# Nanobody replacements against tight junction protein ZO-1

Target, from tight junction protein ZO-1: GSHMRPSMKLVKFRKGDSVGLRLAGGNDVGIFVAGVLEDSPAAKEGLEEGDQILRVNNVDFTNIIREEAVLFLLDLPKGEEVTILAQKKKAAGGGLWFSDWL

Starting nanobody binder, numbered sequentially along the chain: QVQLQESGGGLVQAGGSLRLSCAASGSISTIISMGWYRQAPGKQREFVAISIQRREKDAGSVKGRFTISRDNAKNTVYLQMNSLEPEDTAVYYCNVLRRSAKYWGQGTQVTVSA

This is the structural model for those sequences.
């Protein structure tokens, strides 16, 4: 094996009726994408299951708890531009928590 | 804008107690949550406790030594810290999540001497 740098992604889209994401992780392990709604703007812009979410707009998702992350995404207005900084992970995080579809 | 005023930090001996306070002012009608994080030298900022308006929760500490409480009339959140240990030494940051942004206080130093 070789040393591989984590792959960083900057994903931008407009929120529809939902952001089209399901989250996983926990308060001490980070917030990860557990699912991306097929054919959603997030999927088309390259967000993938297993990516760690590092930032959404101006909010640092490495310093947020899962309940805050859910409420923040749900409360974004329809039509709001969503900018997600994400990092592709070699091994999926082992979080025990999953959100509903957001 | 939300302005956050922290108080209650200081120097305390191991086994002692401190109570931190954080008062929020400004555009406070849209506050989703108020909480506490801490950062020790050379470490990343870590979660301590949170009060979420839609759901009320006790502190997330697995050790049970810290308790968060909130006075909604004053938009003030408190962190009661008991049985303090030197490892609790850190800057403690109040934070507030609103719909569009997360706000942070300037931090208050807690130093626990052996």

All structures and binding outcomes here were computed, and none was measured.

## Glutamine in place of Arg98

The binder's Arg98, in CDR3, only grazed target Phe72. Under glutamine at this position, predicted binding was far worse than for the starting design. The variant found no reliable pose, a loss that so faint a contact did not explain.

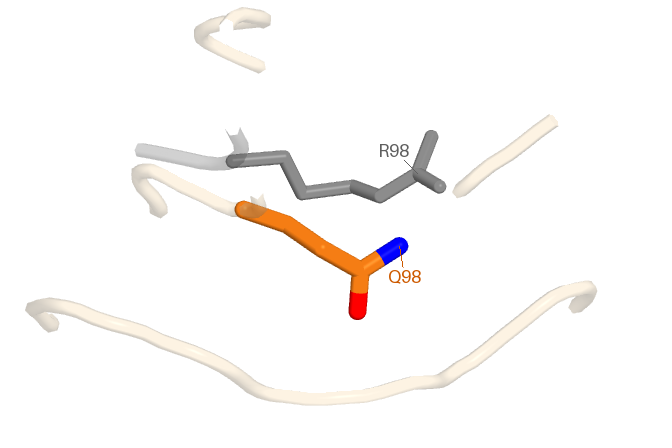
Glutamine (orange) in place of Arg98 (gray), laid onto the earlier pose; target residues are blue in close-ups, but none was near enough to draw here. In every panel, a dashed line is a polar contact in that particular model; the discussion ignores those that don't recur across predictions.

## Leucine in place of Ser100

Ser100, also in the binder's CDR3, brushed target Val59 and Phe72. According to the prediction, leucine made the binder worse at holding the target. The complex could not be placed with confidence. A greasy side chain may have suited this loop position less well than a polar one.

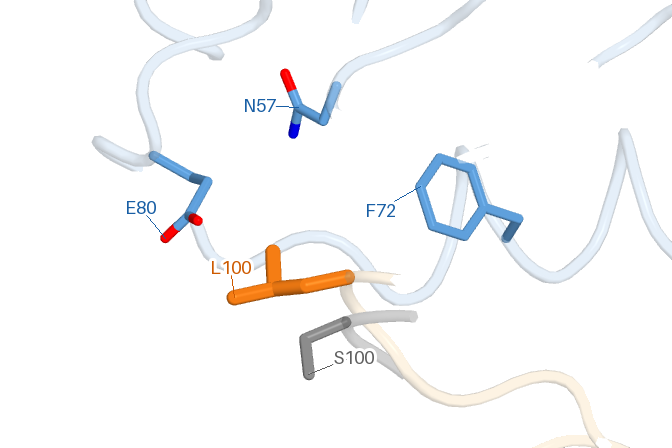
Leucine in place of Ser100, with target Asn57, Phe72 and Glu80.

## Tryptophan in place of Ile32

In CDR1, the binder's Ile32 packed against Leu71 on the target's helix. When tryptophan was put there, predicted binding went down sharply. No dependable pose emerged, perhaps because the broad indole ring could not fit where isoleucine had rested.

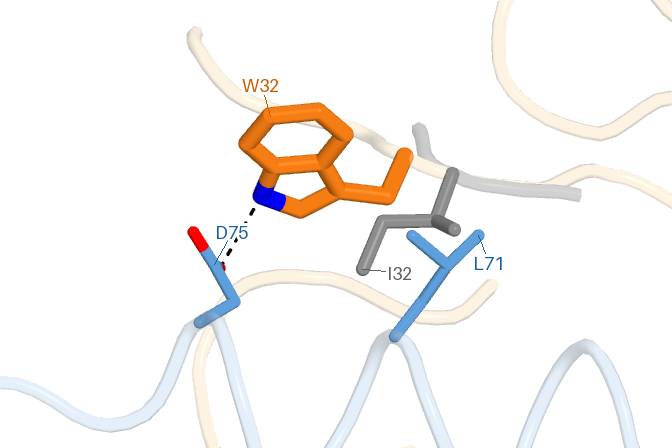
Tryptophan in place of Ile32, with target Leu71 and Asp75.

## Leucine in place of Ala101

The binder's Ala101, in CDR3, made marginal contact with Val59 in a target loop. Under leucine, modelled binding was worse, and the binder's placement became uncertain. There may have been too little room for a larger side chain between the two loops.

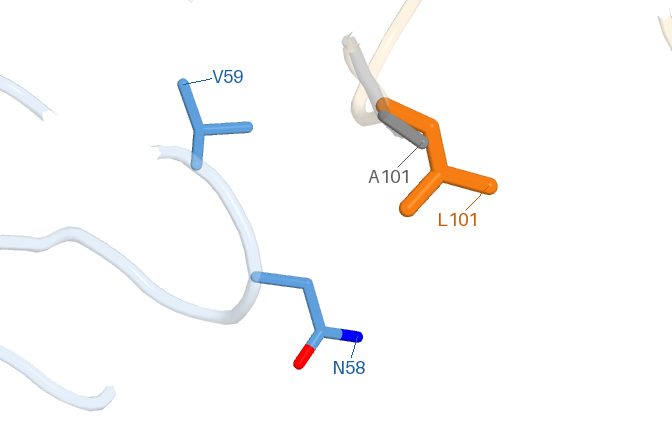
Leucine in place of Ala101, laid onto the earlier pose, with target Asn58 and Val59.

## Glycine in place of Ala101

This replacement removed the methyl group with which the binder's Ala101 grazed target Val59. The prediction had the binder holding the target better, and the variant became the running best.

Gly101 lightly touched target Asn58 and Val59, while the binder's Ile32 gained packing against target Asp75. Taken with the leucine result, this suggested that CDR3 benefited from less bulk here, or from glycine's greater backbone freedom.

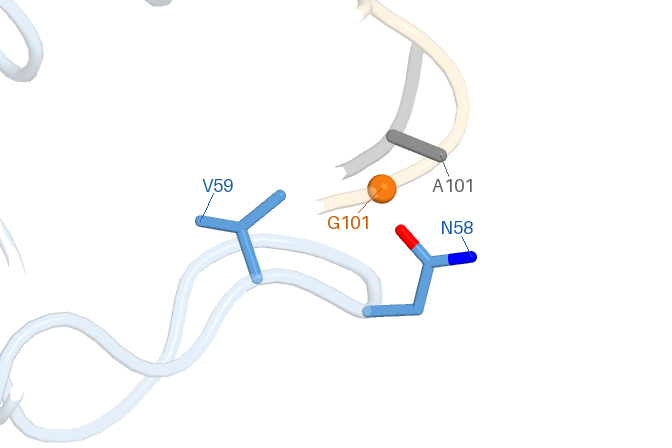
Glycine in place of Ala101, with target Asn58 and Val59.

## Glycine in place of Ile52

In the running best, CDR2 residue Ile52 lay against target Glu67, Glu68 and Leu71. When glycine was substituted, predicted binding stayed about flat, and the replacement was not kept.

Gly52 retained only a faint touch on Leu71. The binder's Ser33 lost its hydrogen bond and packing with Glu68, and Ile50 left target Ile65, which framework Tyr37 picked up. That new contact hardly explained why so many losses were tolerated.

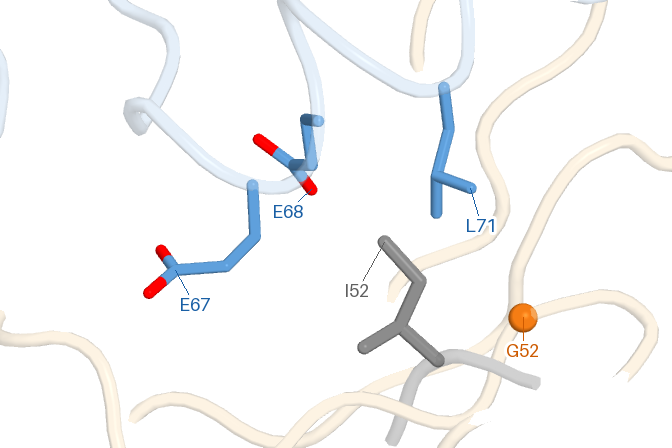
Glycine in place of Ile52, with target Glu67, Glu68 and Leu71.

## Tyrosine in place of Ile50

The binder's Ile50, in CDR2, packed on target Ile65 and Glu68. Under tyrosine, binding was predicted to be worse.

Tyr50 kept Ile65 but touched Glu67 instead of Glu68. Its binder neighbours lost ground: Ile52 came away from both glutamates, and Gln53 from target Leu71. The larger ring probably pushed CDR2 off the helix.

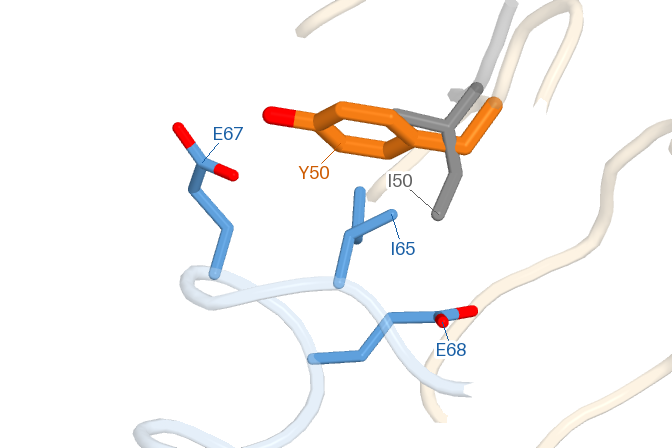
Tyrosine in place of Ile50, with target Ile65, Glu67 and Glu68.

## Glutamine in place of Ser33

Ser33, in the binder's CDR1, packed against target Glu68 and hydrogen-bonded to it. According to the prediction, glutamine left the binder far worse at holding the target, with no trustworthy pose. Glutamine can also donate a hydrogen bond, but it was probably too long for a partner this close.

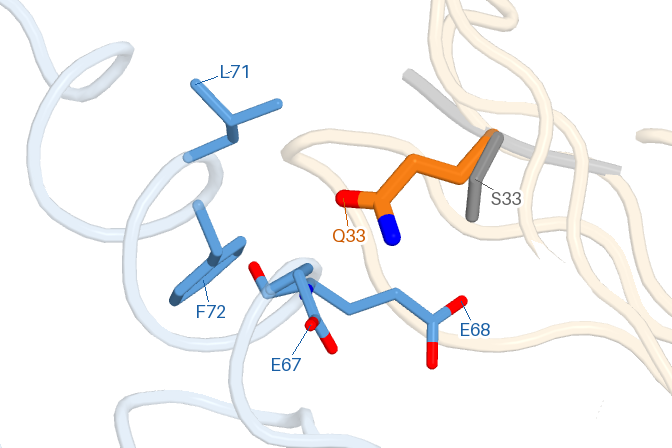
Glutamine in place of Ser33, laid onto the earlier pose, with target Glu67, Glu68, Leu71 and Phe72.

## Glycine in place of Ser33

This variant removed the hydroxyl through which the binder's Ser33 bonded to target Glu68. With glycine applied, computed binding went down. Gly33 made no consistent contact with the target, so small size alone seemed insufficient without the hydrogen bond.

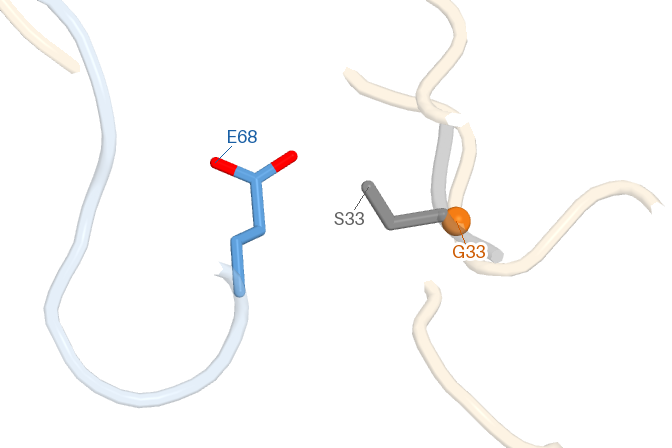
Glycine in place of Ser33, with target Glu68.

## Threonine in place of Ile50

Threonine offered a smaller, more polar branched side chain where the binder's Ile50 met target Ile65 and Glu68. Under this replacement, predicted binding was essentially unaffected, and the running best stood.

Thr50 packed on Ile65 alone, joined there by the binder's Lys57. Ile32 lost target Asp75, and Ile52 lost target Leu71. Position 50 apparently accepted a compact side chain more readily than an aromatic ring.

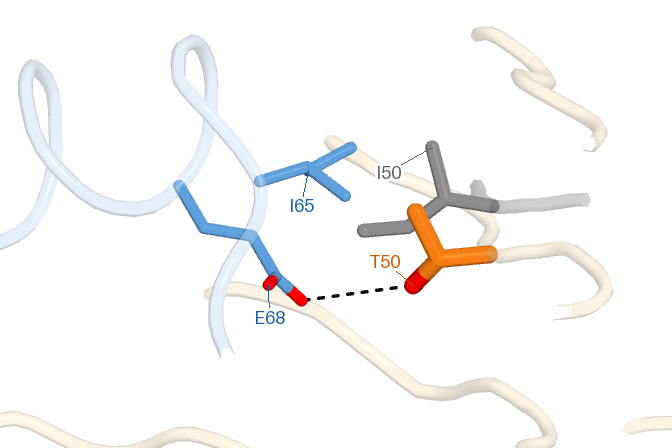
Threonine in place of Ile50, with target Ile65 and Glu68.

## Arginine in place of Lys102

The binder's Lys102, in CDR3, packed on target Val59 and formed a salt bridge with Glu68. The prediction made the arginine variant better at holding the target, and it became the running best, with Gly101 retained.

Arg102 kept the salt bridge but not the Val59 packing. The binder's Ile32 also lost target Asp75, and Leu97 lost target Phe72. A gain despite these losses suggested a better charge pairing, since arginine's flat guanidinium group can engage both oxygens of a carboxylate.

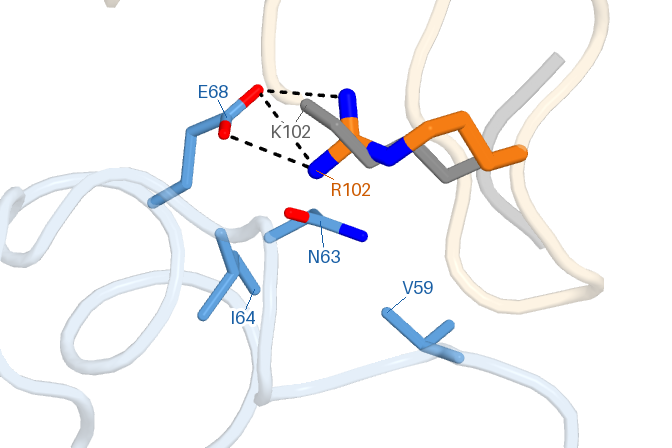
Arginine in place of Lys102, with target Val59, Asn63, Ile64 and Glu68.

## Isoleucine in place of Leu97

In the new running best, CDR3 residue Leu97 packed against target Val59 and Glu68. When it was exchanged for isoleucine, predicted binding fell steeply and no convincing pose remained. The two residues are equal in size, so shape was the likely cause: isoleucine branches nearer the backbone, which may have disturbed the fit or the loop.

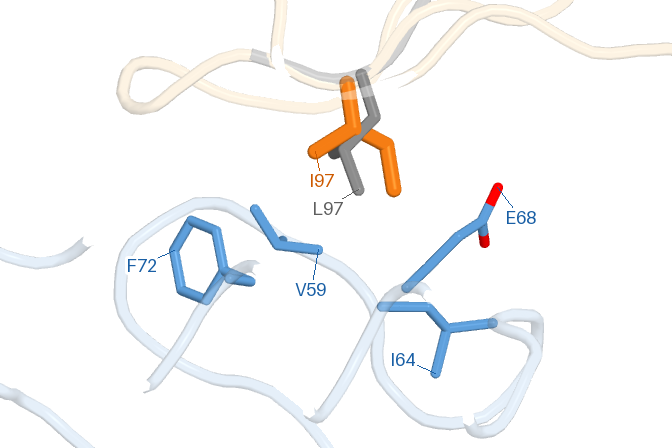
Isoleucine in place of Leu97, with target Val59, Ile64, Glu68 and Phe72.

## Phenylalanine in place of Arg102

The binder's Arg102 held target Glu68 through a salt bridge. Under phenylalanine, modelled binding was worse. The ring packed on target Val59, Ile64 and Glu68, but this added packing apparently could not make up for the missing positive charge.

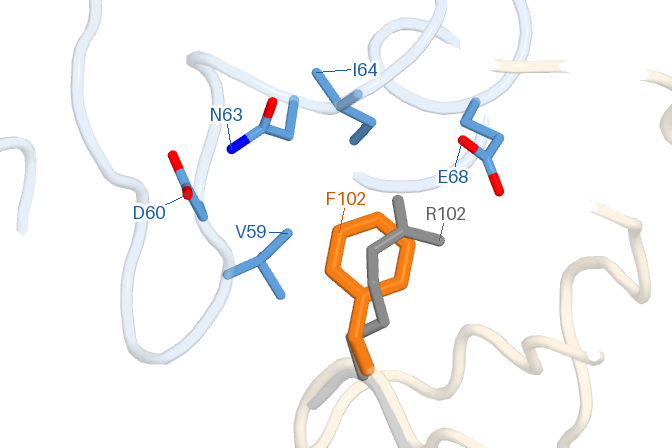
Phenylalanine in place of Arg102, with target Val59, Asp60, Asn63, Ile64 and Glu68.

## Glutamate in place of Ser100

By this stage the binder's Ser100 just brushed target Asn58. According to the prediction, glutamate made the binder no better or worse at holding the target, and serine stayed. Glu100 touched Asn58 just as lightly. The side chain probably faced solvent, which would fit a tolerance for glutamate where leucine had done harm.

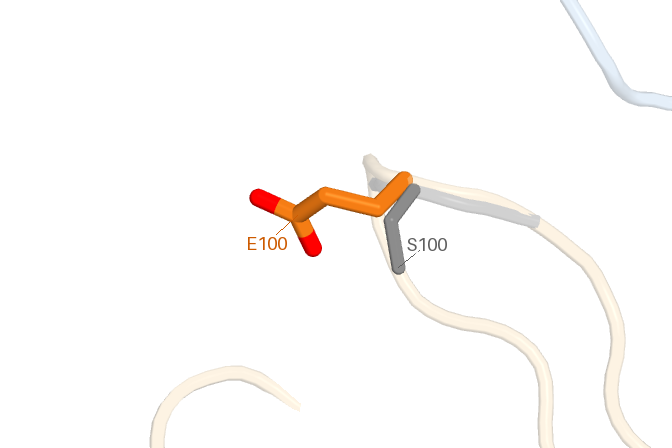
Glutamate in place of Ser100, with no target residue near enough to draw.

## Glycine in place of Ser33, with Arg102 present

The binder's Ser33 still packed on target Glu68 and hydrogen-bonded to it, now alongside Arg102. When glycine was applied in this setting, predicted binding went down. Gly33 again had no lasting target contact, suggesting that arginine's salt bridge did not make the serine dispensable.

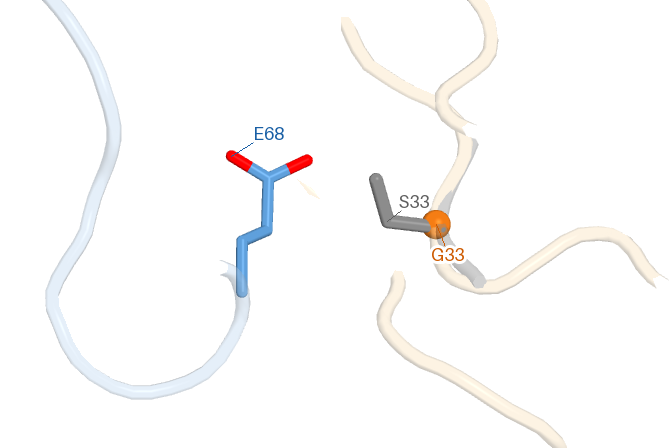
Glycine in place of Ser33, with target Glu68.

## Arginine in place of Ser33

This replacement put a positive charge where the binder's Ser33 bonded to target Glu68. Under arginine, predicted binding was far worse, and the pose became unreliable. Although the charge complemented the glutamate, the long side chain probably could not fit, as with glutamine.

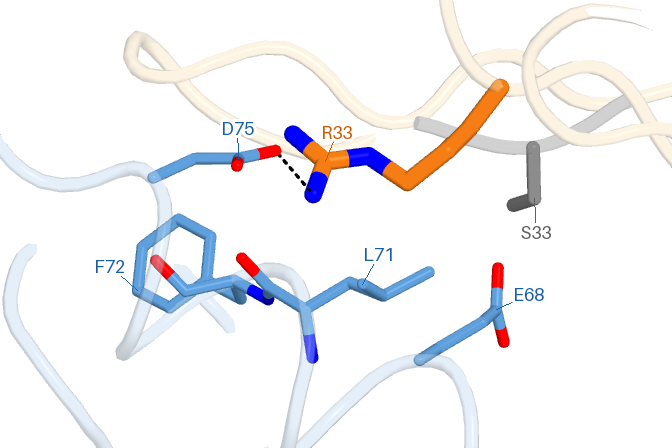
Arginine in place of Ser33, with target Glu68, Leu71, Phe72 and Asp75.

## Glutamine in place of Arg98, with Gly101 and Arg102 present

In the running best, Arg98 lightly touched target Val59 and Phe72. According to the prediction, glutamine here made the binder better at holding the target, and the replacement was carried forward.

Gln98 only grazed Phe72. The binder's Ile32 gained packing on target Leu71, while Arg99 lost packing on target Leu76. These small shifts did not explain why a replacement that had badly hurt the starting design now helped. Its effect may have depended on how Gly101 and Arg102 shaped CDR3.

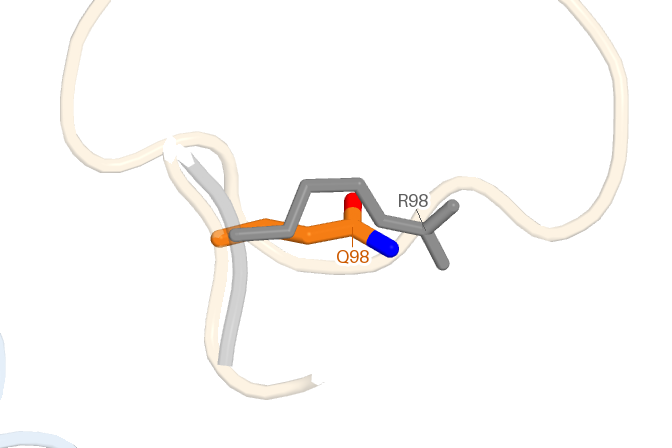
Glutamine in place of Arg98, with no target residue near enough to draw.

## Methionine in place of Arg102

Methionine offered a long but uncharged side chain where the binder's Arg102 paired with target Glu68. With it applied, computed binding dropped sharply.

Met102 packed on target Val59 and Ile64. The binder's Ile52 also gained target Leu71, and Leu97 gained target Phe72. As with phenylalanine, extra hydrophobic contact seemed a poor trade for the salt bridge.

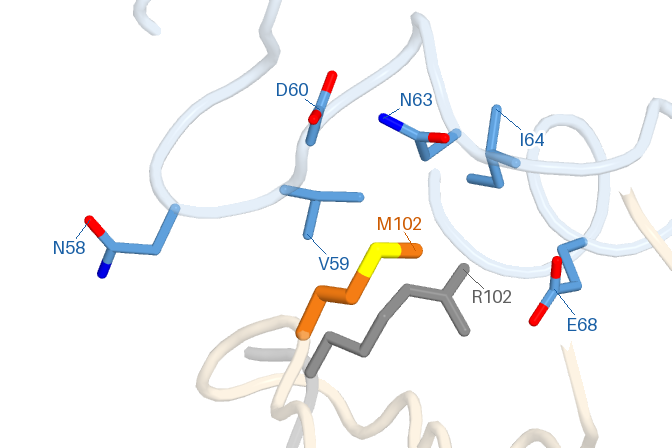
Methionine in place of Arg102, with target Asn58, Val59, Asp60, Asn63, Ile64 and Glu68.

## Glycine in place of Ile52, with Gln98 and Arg102 present

The binder's Ile52 now packed against target Glu67 and Glu68. Under glycine, predicted binding was far worse than for the running best.

Gly52 had no persistent target contact, and the binder's Ser33 lost its packing on Glu68. Elsewhere, Tyr37 gained a hydrogen bond to Glu68, Ile32 reached target Asp75, and Leu97 reached target Phe72. The contacts did not clearly explain why glycine had been tolerated earlier, but the need for isoleucine appeared to depend on the rest of the binder.

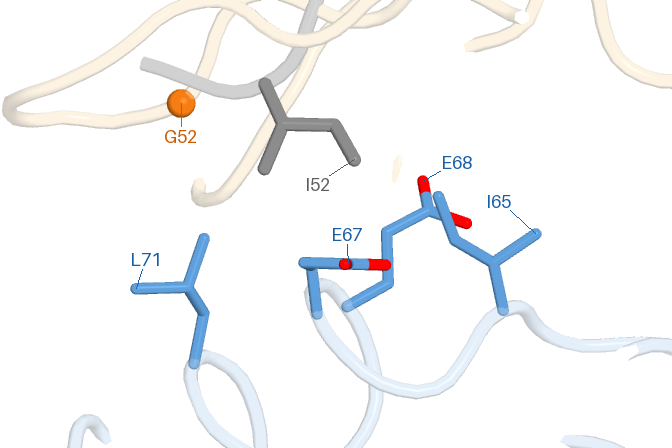
Glycine in place of Ile52, with target Ile65, Glu67, Glu68 and Leu71.

## The final design

The best design overall carried glycine in place of Ala101, arginine in place of Lys102 and glutamine in place of Arg98, all in CDR3. Its predicted binding was far better than that of the start, and its interface was modelled with confidence.

Final sequence: QVQLQESGGGLVQAGGSLRLSCAASGSISTIISMGWYRQAPGKQREFVAISIQRREKDAGSVKGRFTISRDNAKNTVYLQMNSLEPEDTAVYYCNVLQRSGRYWGQGTQVTVSA

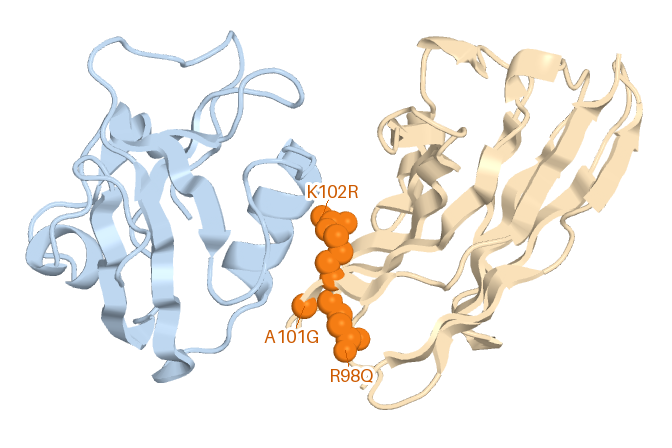
The final complex, with the target pale blue, the binder pale orange and the side chains that differ from the start as orange spheres.

## What the predictions favored against ZO-1

The interface centred on Glu68 in the target's helix. The predictions favored meeting it with a short hydrogen-bond donor, the binder's Ser33, and a positive charge at binder position 102, where arginine did best.

Around that pair they favored aliphatic side chains of a particular fit: the binder's Ile32 on target Leu71 and Phe72, Ile50 on Ile65 and Glu68, Ile52 on Glu67 and Glu68, and Leu97 on Val59 and Glu68. Threonine was tolerated at binder position 50. In CDR3, glycine suited position 101 and a polar residue suited 100, whose backbone hydrogen-bonded to target Asn58. Glutamine at 98 helped only once Gly101 and Arg102 were present.

Other final contacts went untested. The binder's Arg55 and Lys57 formed salt bridges with target Glu67, although Lys57 also lay near the like charge of target Arg66. Binder Arg99 paired with Asp75 and packed on Pro77, while Phe47 packed on Ile65 and Gln53 on Leu71.

The predictions argued against added bulk at binder positions 32, 33, 50 and 101, leucine at 100, isoleucine at 97, and glycine at 33 or, in the final design, at 52. They also disfavored giving up the charge at 102, even for more hydrophobic packing.